# Binder variants against a HEPN AbiU2-like protein

The target was a HEPN AbiU2-like domain-containing protein from Enterobacterales.

Target sequence: MDASYIRSIENTMMCLATFSRSINSFYALSDNLQYLDYGTGNLVPYQNICNALISDAAINWCKVFGSNNESTHWKYSIDDHEDFRSILFDEIGLTNAEFTAYWKKMTDFRSNIIAHFNYDFFLEGSTPEFDTAIAAACSAHKYLRKHLPAGVNYTGPTDLKVYGQDVGRAVLNKIIL

Starting minibinder: MKIVILSLYRSLESGRLWALIRDRDDPDAEPELALWAAAGEPHLAAPDMKVIEVNPRNVFFLR

Folding the sequences together gives this model.
């Protein structure tokens, strides 16, 4: 019986794709502040969109890498946990301890978003960098694609990094043009 | 006046984010730091306010 396992893989892949779209859309806006149209000084729409995108990115990343209680955690979609962890740490260039420290930053950030604006937390500038999250997501996505069960017709992205960057570019084109 | 954002800064005193802004149609205009409110009404910084530039990729906007 592989139906439940296939569904688990599909849901994990959906979270990875969502993460990639949201963080690269956030980067497209953040990298191009000087080209965006603020009219006569209304920044609120931009601020709201950017906060929503980075929040969605953190939430979806944590659905895959966060708590073991998440049904979308990669451990439910990958059989050989030690093989994946070895590949992951090699590909992102971090030790287990370094990744655990990064994981703590991300899960804390996600928790403060869910707590609906811990004002003091965000005043201290506790937003993590997301390049590590992107590298981990790309590693997991590639591993999952390589180990898809036989006969599964995967129609999602072939390269998660390129996919996210293409979405970010499309977002930028809609705003600048 | 139409606004472009050139950079983002964090006040060392309050931790709040400020935008360095300029008139989009006058690239020679002197830029100003502004704290943007929900109604789109800027609050300009004092000339001696201490700030540090921040990477826009790493900020969560507080109003």
């Amino acid at each position: 019986m592989d139906a439940s396992y296939i569904r688990s893989i599909e849901n994990t892949m959906m979270c990875l794709a969502t993460f990639s779209r949201s963080i690269n859309s956030f980067y497209a806006l953040s990298d191009n502040l000087q080209y965006l149209d603020y009219g006569t000084g209304n920044l609120v729409p931009y601020q709201n969109i950017c906060n929503a995108l980075i929040s969605d990115a953190a939430i979806n990343w944590c659905k895959v890498f966060g708590s073991n209680n998440e049904s979308t955690h990669w451990k439910y979609s990958i059989d050989d946990h030690e093989d994946f962890r070895s590949i992951l740490f090699d590909e992102i260039g971090l030790t287990n301890a370094e990744f655990t420290a990064y994981w703590k930053k991300m899960t804390d950030f996600r928790s403060n978003i869910i707590a609906h604006f811990n004002y003091d937390f965000f005043l201290e500038g506790s937003t993590p960098e997301f390049d590590t999250a992107i590298a981990a997501a790309c590693s997991a996505h590639k591993y999952l694609r390589k180990h898809l069960p036989a006969g599964v017709n995967y129609t999602g992205p072939t390269d998660l990094k390129v996919y996210g960057q293409d979405v970010g570019r499309a977002v930028l084109n809609k705003i600048i043009l | 006046m139409k606004i472009v954002i050139l950079s983002l800064y964090r006040s060392l005193e309050s931790g709040r984010l400020w935008a360095l802004i300029r008139d989009r149609d006058d690239p020679d205009a002197e830029p100003e730091l502004a704290l943007w409110a929900a109604a789109g009404e800027p609050h300009l910084a004092a000339p001696d306010m201490k700030v540090i530039e921040v990477n826009p990729r790493n900020v969560f906007f507080l109003r």

All structures and changes in binding were computed, and none was checked by experiment.

## Step 1: Ile3Tyr, Leu8Pro

Ile3Tyr with Leu8Pro greatly reduced predicted binding relative to the starting design, which remained the parent. In the binder's first strand, Ile3 had lain against target Tyr38 and Gly41 and paired its backbone with Gly39, while binder Leu8 met target Leu33. The variant could not be placed reliably. Proline lacks an amide hydrogen and may have disturbed the strand, though its effect could not be separated from the tyrosine's.

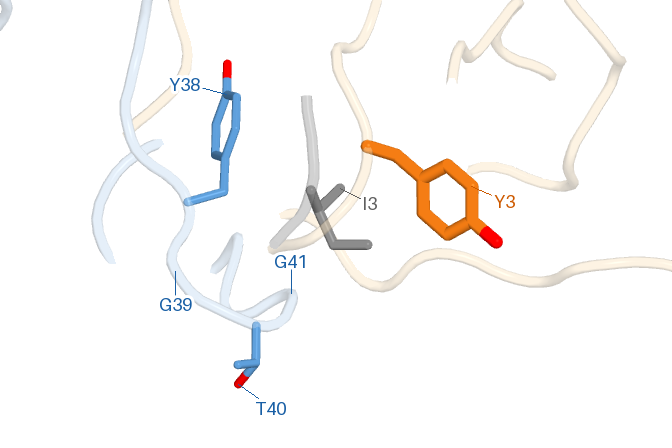
Ile3Tyr laid onto the parent's pose, with the old side chain gray, the new one orange, and target Tyr38, Gly39, Thr40 and Gly41 blue. Here and below, any dashes link polar atoms that lie close in one sampled model; the discussion ignores those that don't recur across predictions.

## Step 2: Ile5Val, Ala38Leu, Pro56Asn

Predicted binding fell sharply with Ile5Val, Ala38Leu and Pro56Asn. Binder Ile5 had contacted target Leu33, Tyr38 and Leu43. Of the binder's loop residues, Pro56 had rested on target Ser30 and Leu33, and Ala38 had no lasting contact. A polar asparagine may have suited Leu33 poorly, but the model was too uncertain to tell.

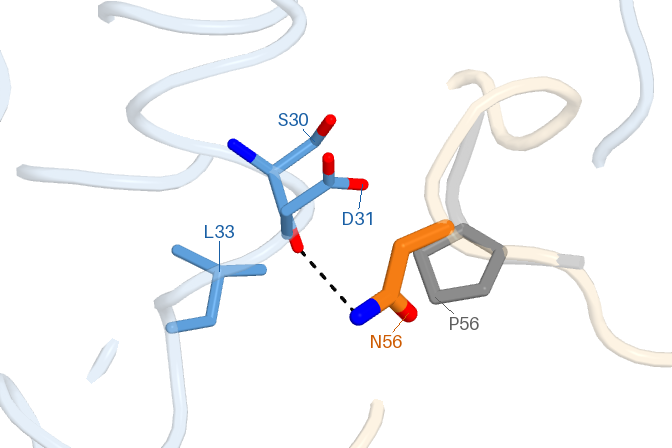
Pro56Asn beside target Ser30, Asp31 and Leu33.

## Step 3: Lys2Leu, Ile3His

Lys2Leu and Ile3His left predicted binding much reduced. Binder Lys2 had only grazed target Gly39, so the likelier cost was putting a more polar histidine where Ile3 had met the target's Tyr38 ring. No dependable placement emerged to test that reading.

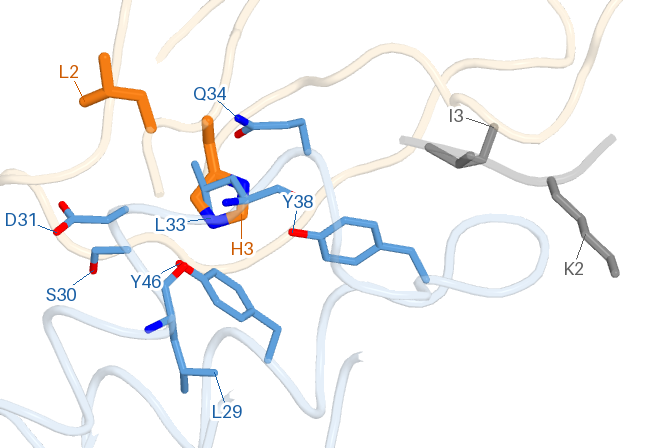
Lys2Leu and Ile3His overlaid on the parent's pose, with target Leu33, Gln34 and Tyr38.

## Step 4: Leu8Gln, Arg57Lys, Arg63Lys

Together, Leu8Gln, Arg57Lys and Arg63Lys strongly reduced predicted binding and left the pose unresolved. Binder loop residue Arg57 had lain along target Tyr27 and formed salt bridges with Asp31 and Asp131. Lysine keeps the charge but lacks arginine's flat, branched head, which may have mattered here. Glutamine also made the binder's contact with target Leu33 polar, whereas binder Arg63 had merely brushed target Gln47.

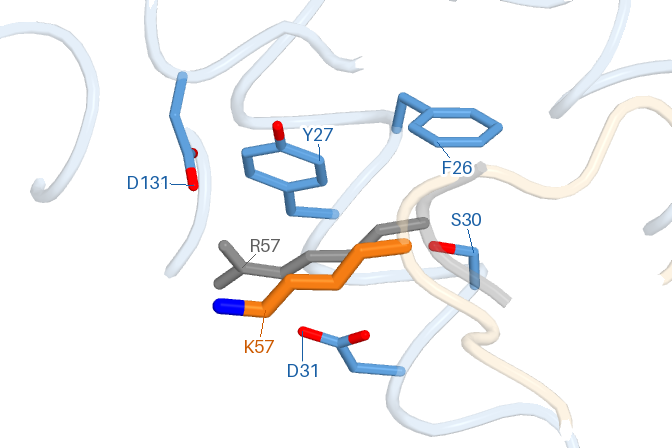
Arg57Lys near target Tyr27, Asp31 and Asp131.

## Step 5: Gly15Ser, Phe60His

A large reduction in predicted binding followed Gly15Ser and Phe60His. Gly15, in the binder's second strand, had scarcely reached target Leu123. Binder loop residue Phe60, however, had nestled among target Asn51, Ile54, Phe109, Phe117 and Phe122, with a backbone hydrogen bond to Thr127. Histidine was probably too small and polar for this mostly hydrophobic pocket, although the variant's contacts could not be determined.

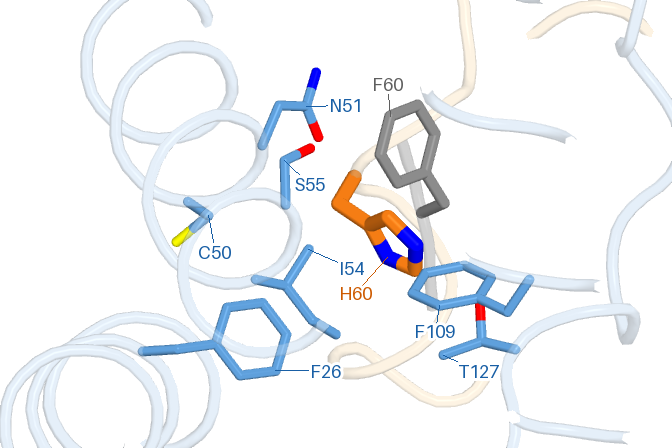
Phe60His among target Asn51, Ile54, Phe109 and Thr127.

## Step 6: Trp36Phe, Asn58Gln, Phe60Leu

Trp36Phe, Asn58Gln and Phe60Leu reduced predicted binding severely, yielding no trustworthy complex. In the binder's loops, Trp36 had leaned on target Leu43, and Asn58 had skimmed target Thr127 through Glu129. Positions 36 and 60 both stayed hydrophobic but shrank, suggesting that hydrophobicity alone was insufficient.

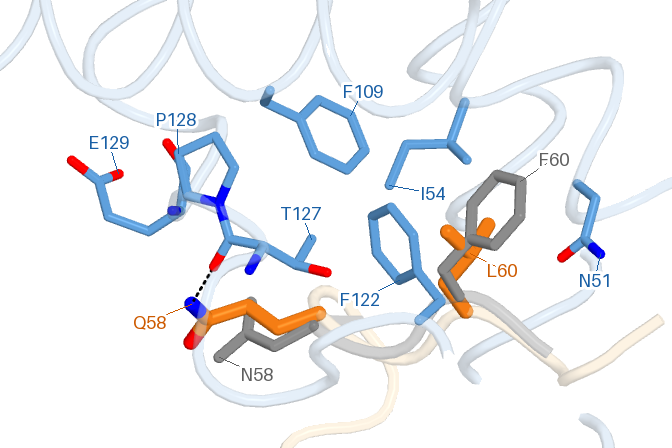
Phe60Leu and Asn58Gln with target Ile54, Phe109, Phe122 and Thr127.

## Step 7: Met1Thr, Arg10Tyr, Phe60Met

With Met1Thr, Arg10Tyr and Phe60Met, predicted binding was again far lower, and the pose uncertain. Binder Met1 had been peripheral, but Arg10, in the first strand, had hydrogen-bonded to the backbone of target Leu123. Losing that arginine, or offering the pocket a flexible methionine in place of a ring, could account for the drop.

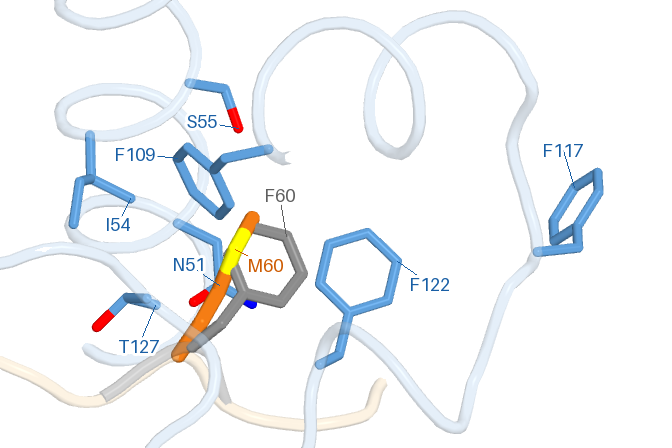
Phe60Met amid target Ile54, Phe109, Phe117 and Phe122.

## Step 8: Leu8Val, Phe61Ile

Leu8Val plus Phe61Ile reduced predicted binding. Binder loop residue Phe61 had covered Gln47 and Cys50 on a target helix, its backbone bonding to Asn51. Both new side chains were shorter and beta-branched, and may have fallen short of target Leu33 and this helix, respectively. The modelled placement was unreliable.

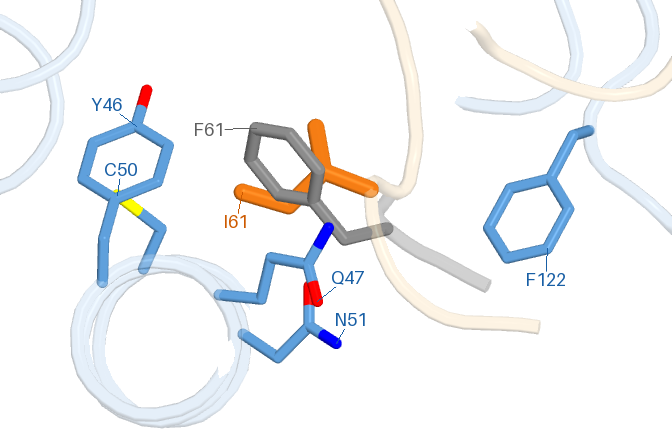
Phe61Ile next to target Tyr46, Gln47, Cys50 and Asn51.

## Step 9: Ile3Glu, Arg10Glu, Arg24Thr

Predicted binding was heavily reduced by Ile3Glu, Arg10Glu and Arg24Thr. Binder loop residue Arg24 had formed a salt bridge with target Asp37, which threonine cannot do. The glutamates replaced a hydrophobic partner of target Tyr38 and a hydrogen-bond donor to target Leu123. No clear pose resulted, perhaps because the added negative charge suited this acidic surface poorly.

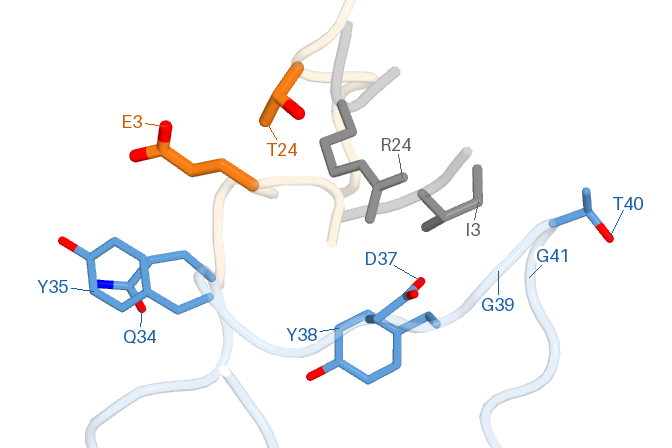
Ile3Glu and Arg24Thr superposed on the parent's pose, with target Asp37, Tyr38 and Gly39.

## Step 10: Ile5Val, Arg63Asn

Ile5Val with Arg63Asn improved predicted binding, and both passed into the new parent. Binder Val5 kept target Leu33 and Tyr38, gave up Leu43, and gained a backbone-to-backbone hydrogen bond with Gln34. Binder Asn63, like the arginine, only brushed target Gln47. Elsewhere, binder Asn58 paired its backbone with target Thr127, while binder Phe60 and Leu62 lost target Phe117 and Tyr119, respectively.

The smaller valine may have let the strand settle closer, though neither replacement was tested alone. Its presence here suggested that the loss in step 2 involved Ala38Leu or Pro56Asn.

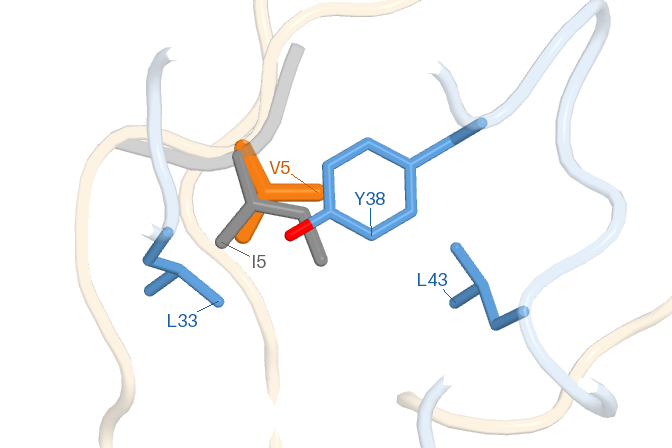
Ile5Val against target Leu33, Tyr38 and Leu43.

## Step 11: Asn58Gly, Phe60His

Against the new parent, Asn58Gly and Phe60His greatly reduced predicted binding. Glycine may have loosened the binder loop where it bonded to target Thr127, and histidine again replaced the ring facing target Ile54, Phe109, Ile113 and Phe122. The variant could not be positioned with confidence, but the parallel with step 5 cast suspicion on histidine.

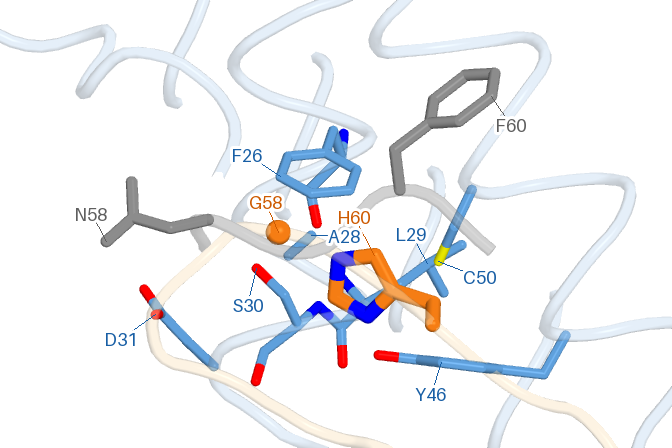
Phe60His and Asn58Gly laid onto the parent's pose, with target Phe26, Ser30, Tyr46 and Cys50.

## Step 12: Lys2Ser, Ile3Phe, Phe60Trp

Predicted binding improved with Lys2Ser, Ile3Phe and Phe60Trp, and this variant became the parent. Binder Trp60 retained the pocket contacts and added target Gly125, through both packing and a backbone-to-backbone hydrogen bond. A large aromatic plausibly filled the site better than histidine, leucine or methionine had.

The binder's other end shifted too, so the gain could not be assigned to tryptophan alone. Ser2 hydrogen-bonded to target Asp37, where lysine had rested on Gly39. Binder Phe3 lay against target Gly39 and bonded through its backbone to Asp37 and Tyr38, replacing the earlier pairing with Gly39. Binder Val5 traded target Tyr38 for Leu36, and binder Ile21 and Ala34 came into contact with that tyrosine.

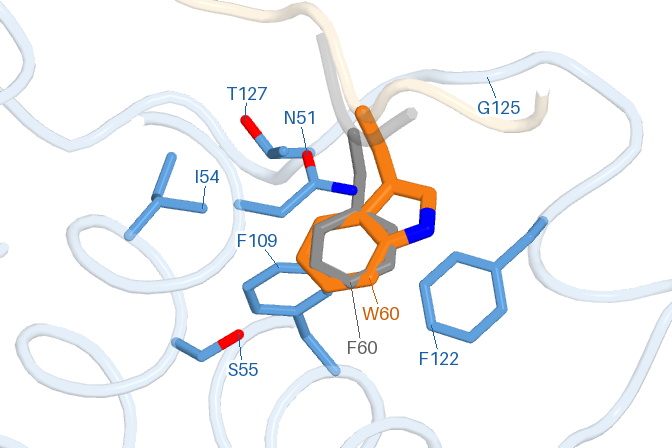
Phe60Trp among target Ile54, Phe109, Phe122 and Gly125.

## Step 13: Leu8Gly, Ala34Lys, Asn63Asp

Leu8Gly, Ala34Lys and Asn63Asp caused a steep reduction in predicted binding, with no credible pose. Glycine removed the side chain that met target Leu33, and lysine put a long, charged group where the binder's third strand touched target Tyr38. Either could have hurt. Binder Asn63 had bonded to target Gln47 through its backbone, which aspartate could in principle still do.

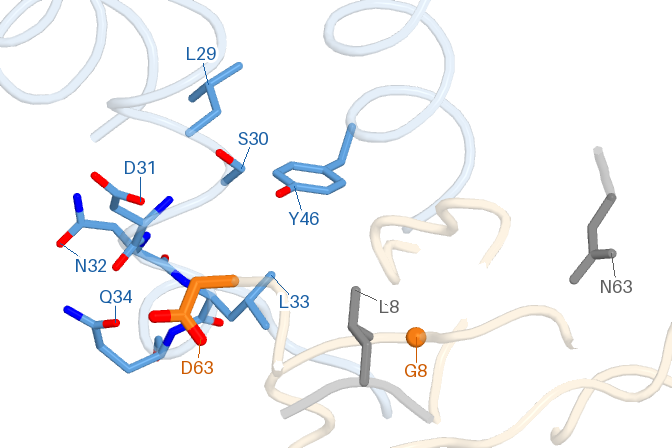
Asn63Asp and Leu8Gly overlaid on the parent's pose, with target Ser30, Leu33 and Tyr46.

## Step 14: Arg57Phe, Val59Trp, Phe61Thr

The combination of Arg57Phe, Val59Trp and Phe61Thr also reduced predicted binding greatly. It removed the binder's salt-bridge partner for target Asp31 and the ring that had spanned target Tyr46, Gln47, Cys50 and Asn51. It also added bulk at binder position 59, previously in only glancing contact. With the pose undefined, these possible causes could not be ranked.

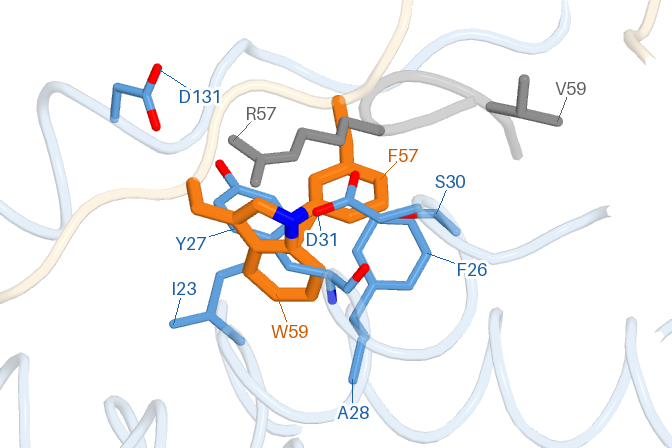
Val59Trp and Arg57Phe superposed on the parent's pose, with target Phe26, Tyr27, Asp31 and Asp131.

## Step 15: Arg24Pro, Ala38Gly

Predicted binding was reduced by Arg24Pro and Ala38Gly. In this parent, binder Arg24 hydrogen-bonded to the backbone of target Gln34 and Leu36; proline, which has no donor, made no lasting contact. Binder position 38 stayed marginal. Binder Phe3 also lost its bond to target Asp37, and Arg10 its hold on target Gly125, so the effect appeared to spread.

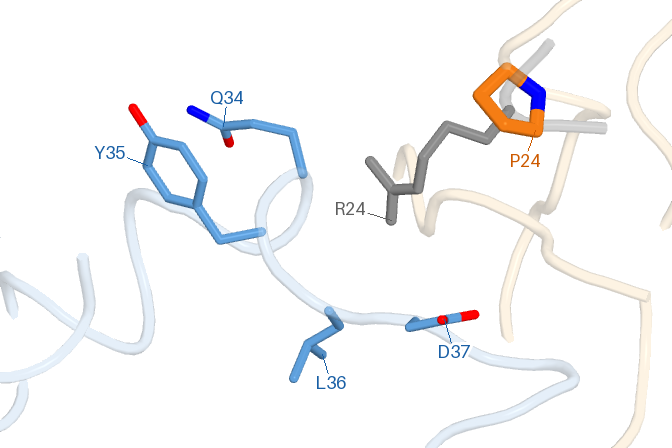
Arg24Pro near target Gln34, Tyr35, Leu36 and Asp37.

## Step 16: Ser2Asn, Val59Ser

Ser2Asn and Val59Ser sharply reduced predicted binding. Binder Asn2 only grazed target Gly39, forfeiting serine's hydrogen bond to Asp37, and binder Phe3 and Arg10 suffered the same losses as in step 15. Binder position 59 hardly met the target before or after. These contacts did not fully explain the size of the drop.

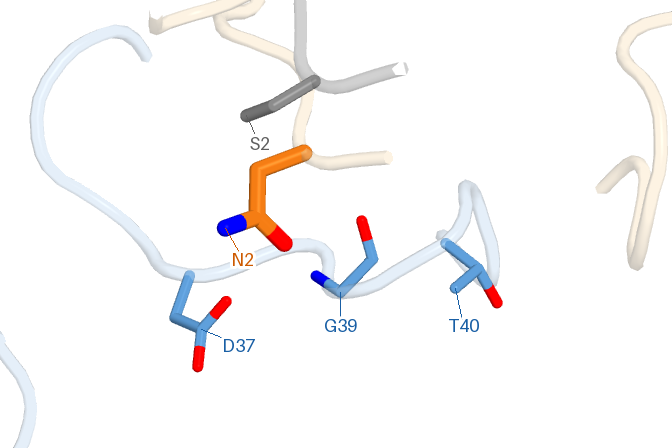
Ser2Asn beside target Asp37, Gly39 and Thr40.

## Step 17: Val4Asn, Phe61Gln, Leu62His

Reduced predicted binding followed Val4Asn, Phe61Gln and Leu62His. Binder Asn4 merely skimmed target Gln34, where valine had made firm contact. Binder Gln61 kept the backbone bond to target Asn51 but lost Tyr46 and Cys50. Binder His62 left target Phe122, Leu123 and Gly125, bonding through its backbone to Gln47. Elsewhere in the binder, Trp60 gained target Phe117 and Trp36 lost its bond to target Gln47. Lost hydrophobic packing seemed the likeliest cause.

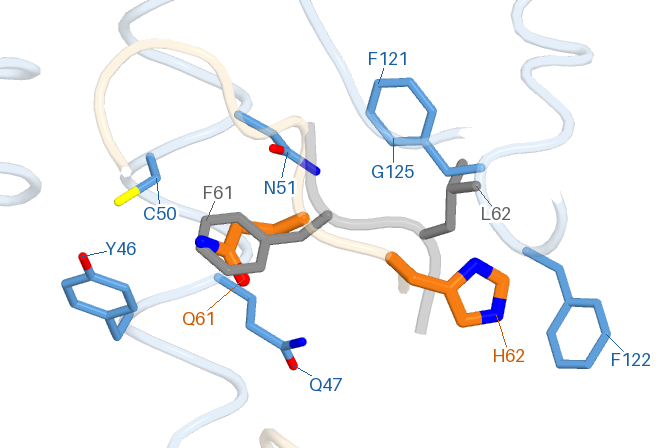
Phe61Gln and Leu62His with target Tyr46, Gln47, Cys50 and Phe122.

## Step 18: Ser2Lys, Arg24Lys, Leu62Pro

Ser2Lys, Arg24Lys and Leu62Pro reduced predicted binding. Binder Lys2 touched target Asp37 without serine's hydrogen bond, and binder Lys24 found no steady partner, suggesting that charge alone did not substitute for arginine. Binder Pro62 exchanged leucine's packing against target Phe122, Leu123 and Gly125 for a backbone bond to Gln47, while binder Phe61 lost its packing against target Asn51.

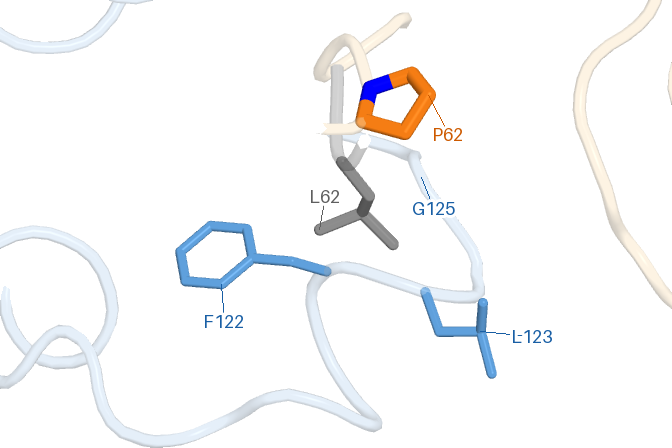
Leu62Pro near target Phe122, Leu123 and Gly125.

## The best design and what the target favors

The step 12 variant ranked highest, with predicted binding greatly improved over the start. It carried Lys2Ser, Ile3Phe, Ile5Val, Phe60Trp and Arg63Asn.

Final sequence: MSFVVLSLYRSLESGRLWALIRDRDDPDAEPELALWAAAGEPHLAAPDMKVIEVNPRNVWFLN

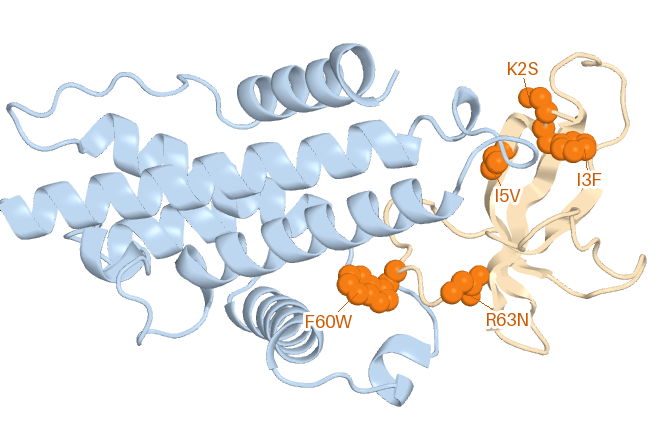
The final complex, with the target pale blue, the binder pale orange, and side chains that differ from the start as orange spheres.

Because replacements always came in groups, the preferences at single positions remained inferences. In the binder's C-terminal loop, the predictions favored a large aromatic at 60 for the pocket lined by target Ile54, Phe109, Ile113 and Phe122. Around it they favored phenylalanine at 61 against target Tyr46 and Cys50, leucine at 62 against target Phe122 and Leu123, proline at 56 over target Leu33, and arginine at 57 for target Tyr27 and Asp31.

At the binder's N-terminus, they favored serine at 2 to bond with target Asp37, then hydrophobic residues at 3, 4, 5 and 8 on a strand whose backbone paired with target Gln34 and Tyr38. Binder arginines at 10 and 24 reached the target's backbone, binder Ile21 and Ala34 flanked target Tyr38, and binder Trp36 covered target Leu36, Leu43 and Tyr46.

The predictions disfavored variants with smaller side chains at binder positions 60 and 61, polar residues at the hydrophobic contacts, proline at 8, 24 or 62, added negative charge, or lysine in place of arginine at 24 or 57.